# A helical binder on TusB: how side chains meet a small hydrophobic patch

The target is TusB, a small protein from Alteromonadaceae.

Target sequence: MILHKLSHSPYSQKNFVSLLTRITDKDGILLTQDATYALSSTEYCQLLLKQTVNVYALEPDTIARGIQPVMSEIQLVDYAEFVTLALKYNNVISW

Starting binder sequence, 72 residues: SDREILLRLAGRAGIMMSILTRVMSELARENNDPDPDSEKYFEAVAPEMLKSQPDLSREDIRAWFRLYKRIQ

A model of the two together, with the target as the first chain:
Amino acid sequence: MILHKLSHSPYSQKNFVSLLTRITDKDGILLTQDATYALSSTEYCQLLLKQTVNVYALEPDTIARGIQPVMSEIQLVDYAEFVTLALKYNNVISW
Amino acid sequence: SDREILLRLAGRAGIMMSILTRVMSELARENNDPDPDSEKYFEAVAPEMLKSQPDLSREDIRAWFRLYKRIQ
């Protein structure tokens, strides 16, 4: 079980979709920093949720960018939940 | 345990990660070292943590340093 930490905007990352194919349904996805811009796009949210139900976004990063999430299936996490999440998975990989 | 420390201090994650990112980035630039000595980097981080958060123990800071390294 791997937590995939994404930090780059999906709009600036050419291989975004192909990278997602490496994520298994047992893995988690954590949106941080500019990756939280995916939260404002139904298309990107659906692509993420297609890979796994375990999709999270760091709430402080989301709020800092003024993002209004379009899909409630993606779980916003605060700093305490972030710590718990990072400890839940065997490995954390940053993209 | 690191887990207990990290959860107790979770409300400080923003400040902790900010200090870690700044100090580790500065050291990486100065040393140009792809595989840095962890103890050297920890010794640089600890004083910066204590300046803003003097109530932290060395063990508290080390737990956060280990988390930072794990998620990079």
């Amino acid at each position: 079980m791997i937590l995939h930490k994404l930090s780059h905007s999906p709009y600036s990352q050419k291989n975004f979709v192909s990278l997602l194919t490496r994520i298994t349904d047992k893995d988690g996805i954590l949106l941080t920093q500019d990756a939280t811009y995916a939260l404002s796009s139904t298309e990107y949210c659906q692509l993420l949720l297609k890979q796994t139900v375990n999709v999270y976004a760091l709430e402080p990063d989301t709020i800092a960018r003024g993002i209004q999430p379009v899909m409630s299936e993606i779980q916003l996490v605060d700093y305490a939940e972030f710590v718990t999440l990072a400890l839940k998975y065997n490995n954390v990989i940053s993209w | 345990s690191d887990r207990e420390i990290l959860l107790r201090l979770a409300g400080r994650a923003g400040i902790m990660m900010s200090i870690l990112t700044r100090v580790m980035s500065e050291l990486a630039r100065e040393n140009n070292d792809p595989d840095p000595d962890s103890e050297k980097y920890f010794e640089a981080v600890a004083p910066e943590m204590l300046k803003s958060q003097p109530d932290l123990s060395r063990e508290d800071i080390r737990a956060w340093f280990r988390l930072y390294k794990r998620i990079q």

Every structure and every binding effect described here was computed; none of it has been measured in a laboratory.

## Helix 1 and helix 3 over the target's helices

The first mutant carried two changes to the starting binder: S to P at position 18, in helix 1, and L to F at position 67, in helix 3. The modelled interface improved greatly, and both changes were carried forward in the new reference. Before, S18 had no lasting contact with the target, and L67 only grazed the target's A86. Afterwards P18 rested against the target's Y79, while F67 lay against F82, V83 and A86. A likely reason is that two nonpolar side chains, one of them a broad aromatic ring, now covered a nonpolar part of the target. Because the changes came together, their shares of the gain cannot be separated.

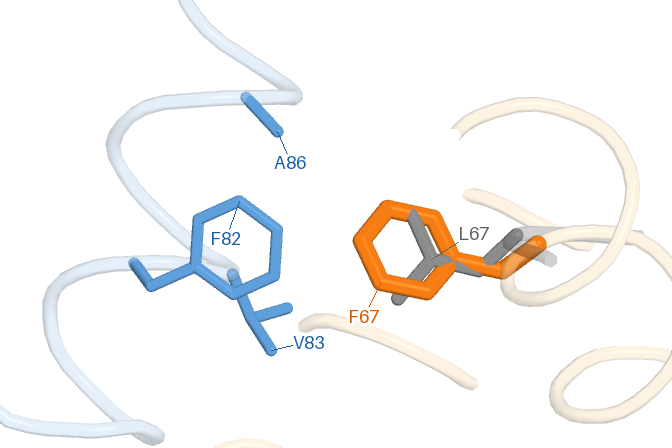
L to F at position 67 of the binder, with the old side chain in gray, the new one in orange and the target's F82, V83 and A86 in blue. The close-ups each come from a single predicted structure, whose polar contacts are dashed; the discussion ignores those that don't recur across predictions.

## The C-terminal end of helix 3

The next mutant also had two changes, at the very end of the binder: I to W at position 71 and Q to L at position 72. With them the modelled interface deteriorated, so the reference stayed as it was. In the reference, the backbone of I71 hydrogen-bonded to the target's K5 and S94 while its side chain lay against F82, and the backbone of Q72 also bonded to S94. In the mutant, W71 touched more of the target's nonpolar side chains, namely L3, F82, A86 and V92, but all of those backbone hydrogen bonds were gone. L72 made only slight contact with K5 and F82, and A10 in helix 1 lost its hold on V83. The extra nonpolar contact probably did not make up for the lost hydrogen bonds, though the pair of changes cannot be told apart.

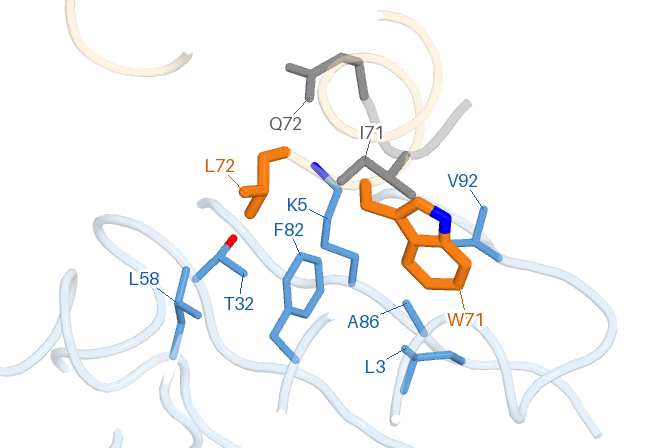
I to W at position 71 and Q to L at position 72, with the target's L3, K5, T32, L58, F82, A86 and V92.

## The middle of helix 3

W to V at position 64 was tried next, a change from a large aromatic side chain to a small branched one. It made the modelled interface worse, and W64 was kept. In the reference, W64 sat against the target's V83; V64 had no lasting contact with the target at all. Nearby, F67 also lost its contact with F82. The simplest inference is size: valine is too small to cover what tryptophan covered.

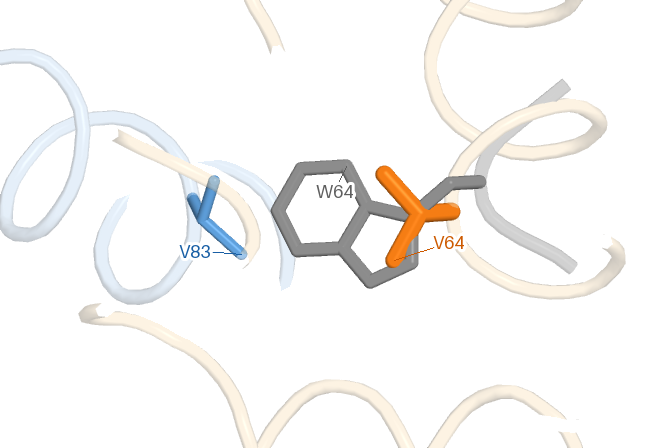
W to V at position 64 of the binder, beside the target's V83.

Position 67 was then changed from F to Y, which adds a single hydroxyl group to the ring. The modelled interface deteriorated sharply, and the reference kept F67. That phenylalanine lay against the target's F82, V83 and A86, all nonpolar. For the mutant, the prediction gave no placement reliable enough to read contacts from, so what Y67 would touch is unknown. One plausible reading is that a polar hydroxyl is poorly suited to such nonpolar surroundings.

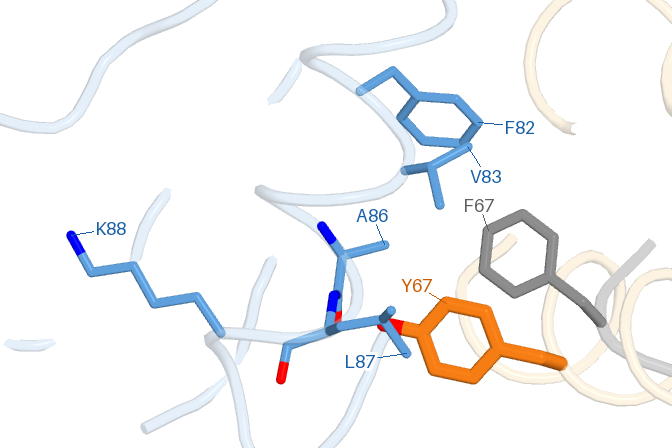
F to Y at position 67, laid onto the reference's pose, with the target's F82, V83, A86, L87 and K88.

The same residue was next changed from F to H. Again the predicted interface became far worse, and F67 remained in the reference. Histidine keeps an aromatic ring, but a smaller and much more polar one. Here too the mutant's position on the target could not be predicted with any assurance, so there are no new contacts to compare with the old ones to F82, V83 and A86. Taken with the tyrosine result, this suggests that being aromatic is not enough at position 67, and that the side chain should also be nonpolar.

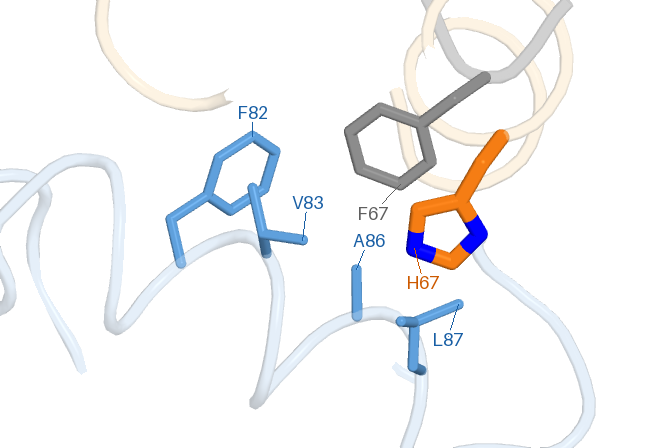
F to H at position 67, laid onto the reference's pose, with the target's F82, V83, A86 and L87.

## The face of helix 1

Near the start of helix 1, position 3 was changed from R to L. This was a step down for the modelled interface, and R3 stayed. In the reference, the side chain of R3 hydrogen-bonded to the backbone of the target's L87. L3 gave that up and instead rested against L87, a reasonable pairing of two nonpolar side chains. Elsewhere, A10 lost its contact with V83 and F67 lost its contact with F82. The loss may therefore owe as much to those two positions as to the missing hydrogen bond.

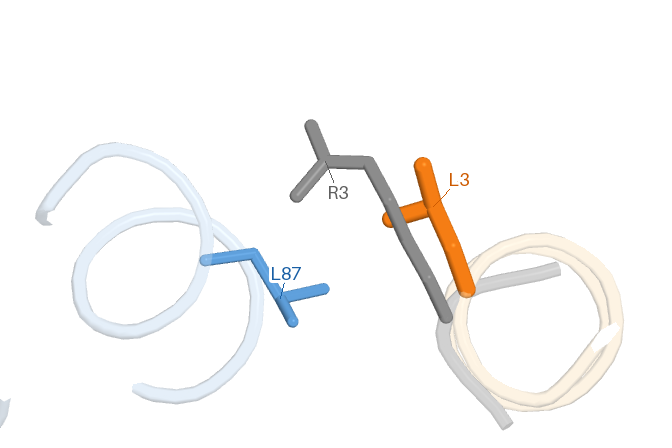
R to L at position 3 of the binder, beside the target's L87.

Further along the same helix, the change was A to L at position 10. The modelled interface improved, and L10 became part of the reference. A10 had reached only the target's V83; L10 lay against both A80 and V83. M17, one of the binder's own residues, also gained a contact with F82. There were costs: R3 no longer hydrogen-bonded to the backbone of L87, and F67 no longer touched F82. The larger nonpolar side chain probably repaid them by covering more of the target's helix. The result also shows that the R3 hydrogen bond can be lost while the prediction as a whole gets better.

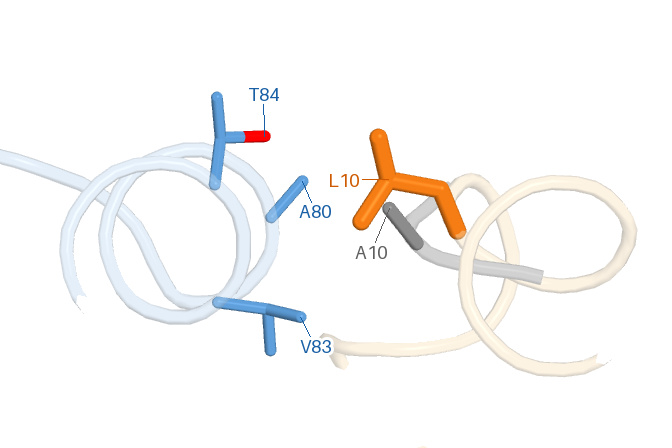
A to L at position 10 of the binder, with the target's A80, V83 and T84.

One turn on, position 13 was changed from A to I, again a small nonpolar side chain exchanged for a larger one. This time the modelled interface deteriorated severely, and A13 was kept. A13 had sat against the target's Y79 and A80, whereas I13 made only a glancing contact with V83. The disturbance spread along the helix: M17 lost Y79 and F82, and P18 lost Y79. R70 gained a hydrogen bond from its side chain to the backbone of Y89, which did not rescue the prediction. Isoleucine was probably too bulky for a place where alanine sits close to the target.

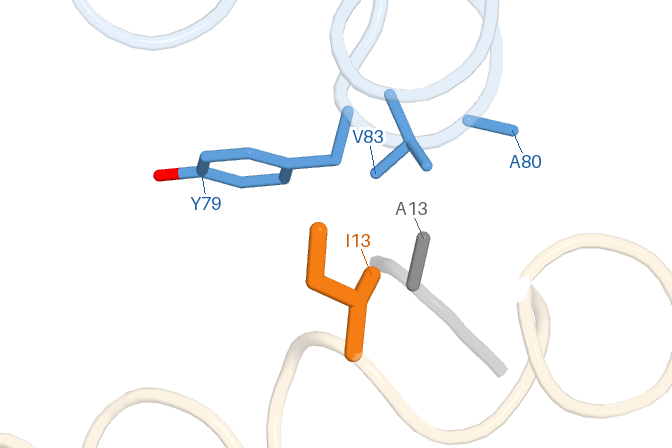
A to I at position 13 of the binder, with the target's Y79, A80 and V83.

The proline at position 18 was then replaced, P to E. The modelled interface became far worse, and P18 stayed in the reference. The proline had rested against the ring of the target's Y79. Glutamate is longer, polar and negatively charged, so it is a poor substitute for a compact nonpolar contact, and that may be why the mutant failed to settle. No dependable pose was predicted for it, which leaves the fate of the Y79 contact open.

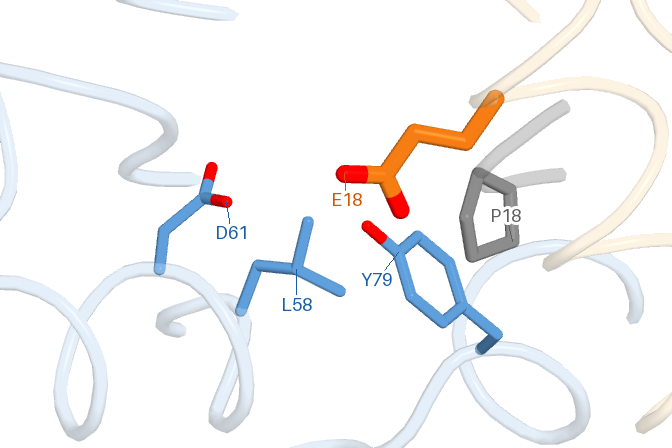
P to E at position 18, laid onto the reference's pose, with the target's L58, D61 and Y79.

Position 10 was revisited with a still larger side chain, L to W. The outcome was a steep decline in the modelled interface, and L10 was retained. On contacts alone this is surprising. W10 kept both of L10's neighbours on the target, A80 and V83, and its side chain added hydrogen bonds to the backbone of A80 and to T84. The listed contacts do not explain the result. Tryptophan's size may have been too much for this spot, but that is only a guess. Gaining contacts is evidently no guarantee of a better prediction.

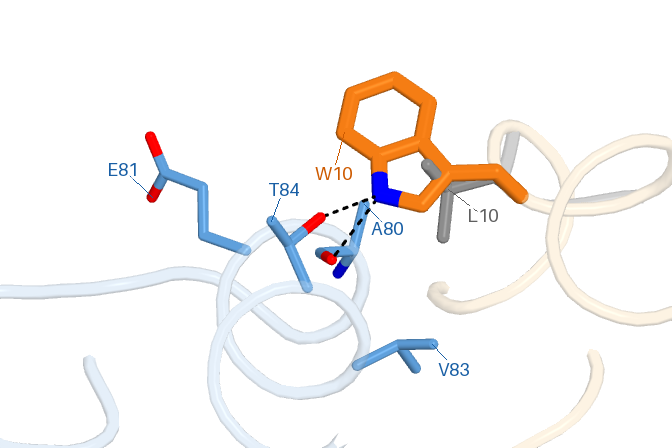
L to W at position 10 of the binder, with the target's A80, E81, V83 and T84.

## Helix 3 beside the target's strand

Close to the end of helix 3, position 70 was changed from R to W. The modelled interface improved, and W70 joined the reference. R70 had done little there, only brushing the target's L87. W70 lay against A86, N91 and V92, reaching from the end of the target's helix to the neighbouring loop and strand. A broad aromatic side chain probably covers this mixed surface better than a flexible, charged arginine that had found no firm partner.

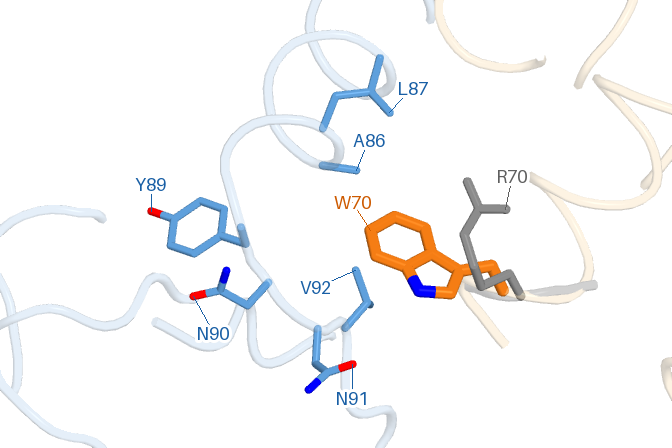
R to W at position 70 of the binder, with the target's A86, L87, Y89, N90, N91 and V92.

## The far end of helix 1

L to I at position 27 exchanged one nonpolar side chain for another of the same size. The modelled interface was essentially unchanged, and the reference kept L27. Neither residue had a lasting contact with the target, which fits the neutral result. This part of helix 1 lies beyond the stretch that meets the target.

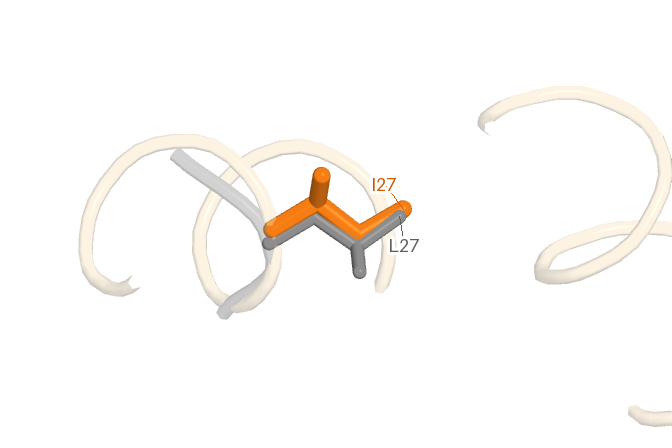
L to I at position 27 of the binder, where no target residue is close enough to be drawn.

## The approach to helix 3

Two changes were made together here: S to T at position 57, in the loop before helix 3, and Y to W at position 68, within that helix. The modelled interface deteriorated badly, and neither change was kept. In the reference, neither S57 nor Y68 had a steady contact with the target, so the contacts do not account for the loss. The mutant's placement was also too uncertain to interpret. Either change, or the combination, could be responsible, perhaps through an effect on the binder's own fold.

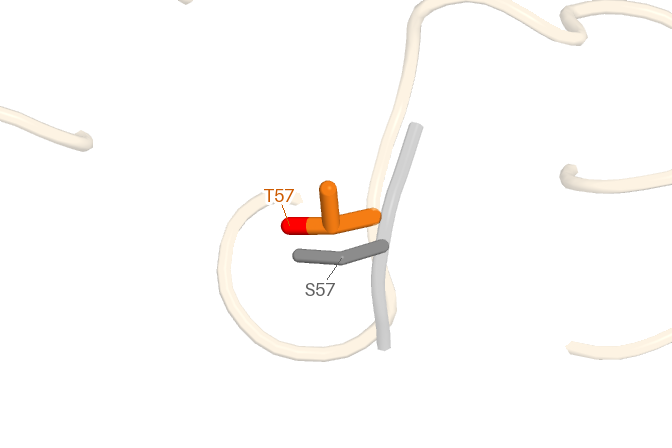
S to T at position 57, laid onto the reference's pose, where no target residue is close enough to be drawn.

## Return to the two contact helices

In helix 1, position 17 was changed from M to L. Mild as it looks, the change caused a large deterioration in the modelled interface, and M17 was kept. The methionine had lain against the target's Y79 and F82, two aromatic side chains. Leucine is nonpolar too, so loss of nonpolar character cannot be the reason. Methionine is longer and unbranched, and its reach may matter here. With no trustworthy pose for the mutant, this remains tentative.

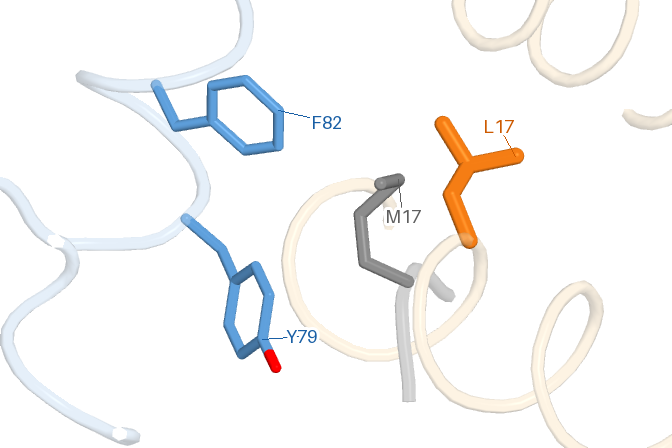
M to L at position 17, laid onto the reference's pose, with the target's Y79 and F82.

Helix 3 was changed at position 64 once more, now from W to I. The modelled interface became much worse, and W64 was retained. As with valine, the contact with the target's V83 disappeared and no steady contact took its place. A13 also lost Y79 and A80. Two contacts with the target's L87 appeared, a hydrogen bond from the side chain of R3 to its backbone and a nonpolar contact from L7, without offsetting the damage. Both smaller, branched side chains thus failed to do what tryptophan does, which again points to size.

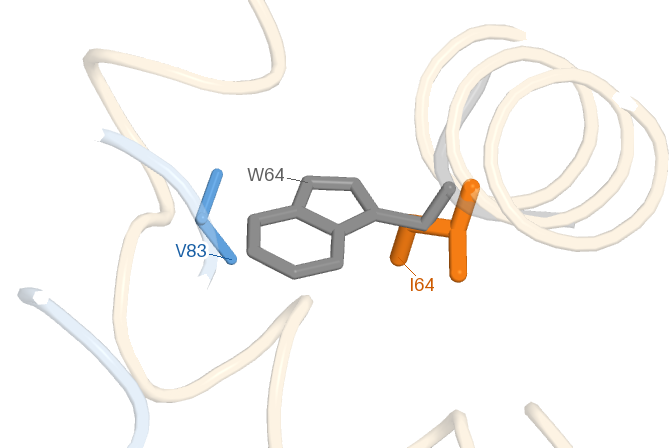
W to I at position 64 of the binder, beside the target's V83.

## The loop after helix 1, and helix 2

D to G at position 33 altered the loop that follows helix 1. The modelled interface deteriorated greatly, and D33 stayed. This residue had no lasting contact with the target, and the mutant could not be placed on it with confidence, so the contacts offer no explanation. Glycine is the most flexible residue, and a looser loop might have disturbed how the binder holds its helices, but this is conjecture.

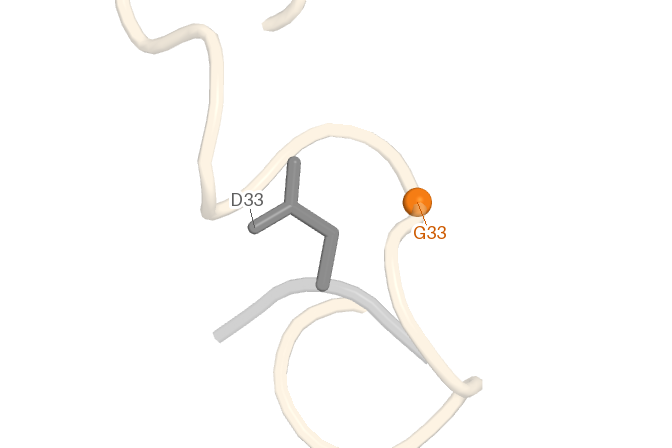
D to G at position 33, laid onto the reference's pose, where no target residue is close enough to be drawn.

Its neighbour in the loop was changed from N to P at position 32. For the modelled interface this made practically no difference, and N32 was kept. Neither the asparagine nor the proline had a steady contact with the target. Proline is rigid, yet the loop apparently tolerated it here.

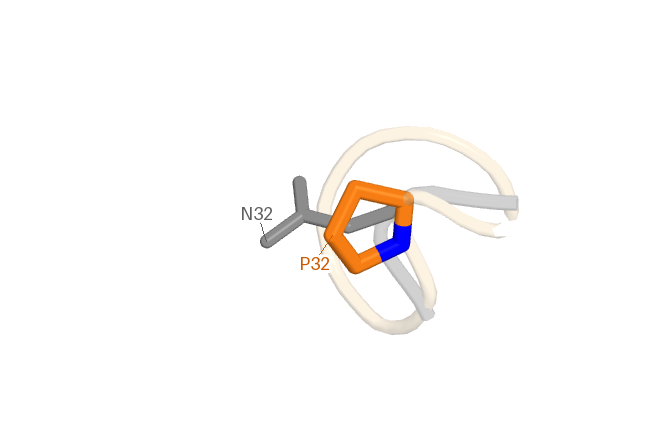
N to P at position 32 of the binder, where no target residue is close enough to be drawn.

In helix 2, the change was S to A at position 52, which removes a hydroxyl group. The modelled interface held level, and the reference was left alone. Before and after, the residue had no lasting contact with the target, so a neutral result is unsurprising.

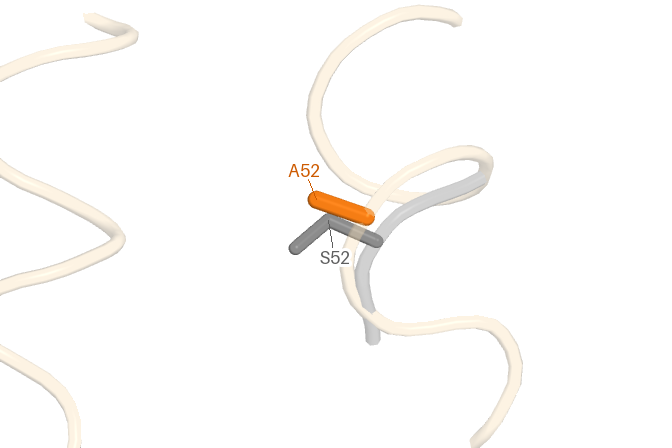
S to A at position 52 of the binder, where no target residue is close enough to be drawn.

## Helix 1 and helix 3 together

This mutant combined A to T at position 13 with F to M at position 67. The modelled interface suffered a large deterioration, and both original residues stayed. In the reference, A13 sat against the target's Y79 and A80, and F67 against V83, A86 and L87. No reliable pose emerged for the mutant. Threonine is larger and more polar than alanine, and methionine lacks the aromatic ring, so either change could have done harm; the pair does not show which did.

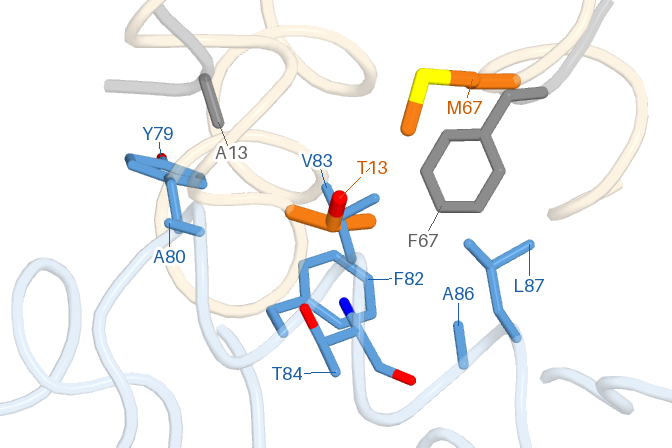
A to T at position 13 and F to M at position 67, laid onto the reference's pose, with the target's Y79, A80, F82, V83, T84, A86 and L87.

## The complete interface

The best binder overall was the mutant that introduced W70. It differs from the start by four changes: A to L at 10, S to P at 18, L to F at 67 and R to W at 70. Its modelled interface is far better than the starting one, and its pose is predicted with confidence.

Final binder sequence: SDREILLRLLGRAGIMMPILTRVMSELARENNDPDPDSEKYFEAVAPEMLKSQPDLSREDIRAWFRFYKWIQ

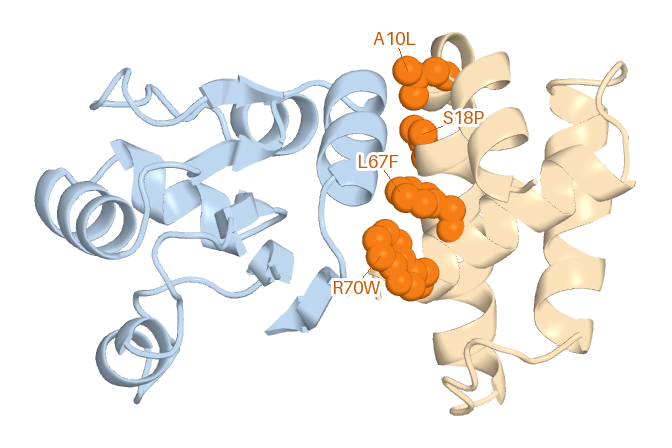
The whole final complex, with the target in pale blue, the binder in pale orange and the side chains that differ from the start as orange spheres.

## What this target wants from a binder

The predictions favor two helices that lay nonpolar side chains over the target's Y79 to L87 stretch, with the end of helix 3 reaching the strand that holds V92 and S94.

On helix 1, each position has its own size limit. Position 10 favors leucine, which did better than alanine and far better than tryptophan. Position 13 favors alanine: isoleucine was far worse, and threonine failed in company with another change. Position 17 favors methionine over leucine, against Y79 and F82. Position 18 favors proline over glutamate; its advantage over serine was seen only together with F67. L6 rests against L87 in the final model, but it was never varied.

On helix 3, position 64 calls for tryptophan against V83, since valine and isoleucine both lost that contact. Position 67 calls for phenylalanine; tyrosine and histidine were far worse, while the evidence against leucine and methionine comes from paired changes. Position 70 favors tryptophan over arginine, against A86, N91 and V92. At 71 and 72, the predictions favor keeping isoleucine and glutamine, whose backbones hydrogen-bond to S94, although those two were only changed together.

Three things are best avoided: polar or charged groups where the target offers nonpolar side chains, extra bulk at position 13, and the assumption that more contacts mean a better interface. Residues away from the target also deserve care. Changes at 27, 32 and 52 were neutral, but D to G at 33 was very harmful in the predictions, for reasons the contacts do not reveal.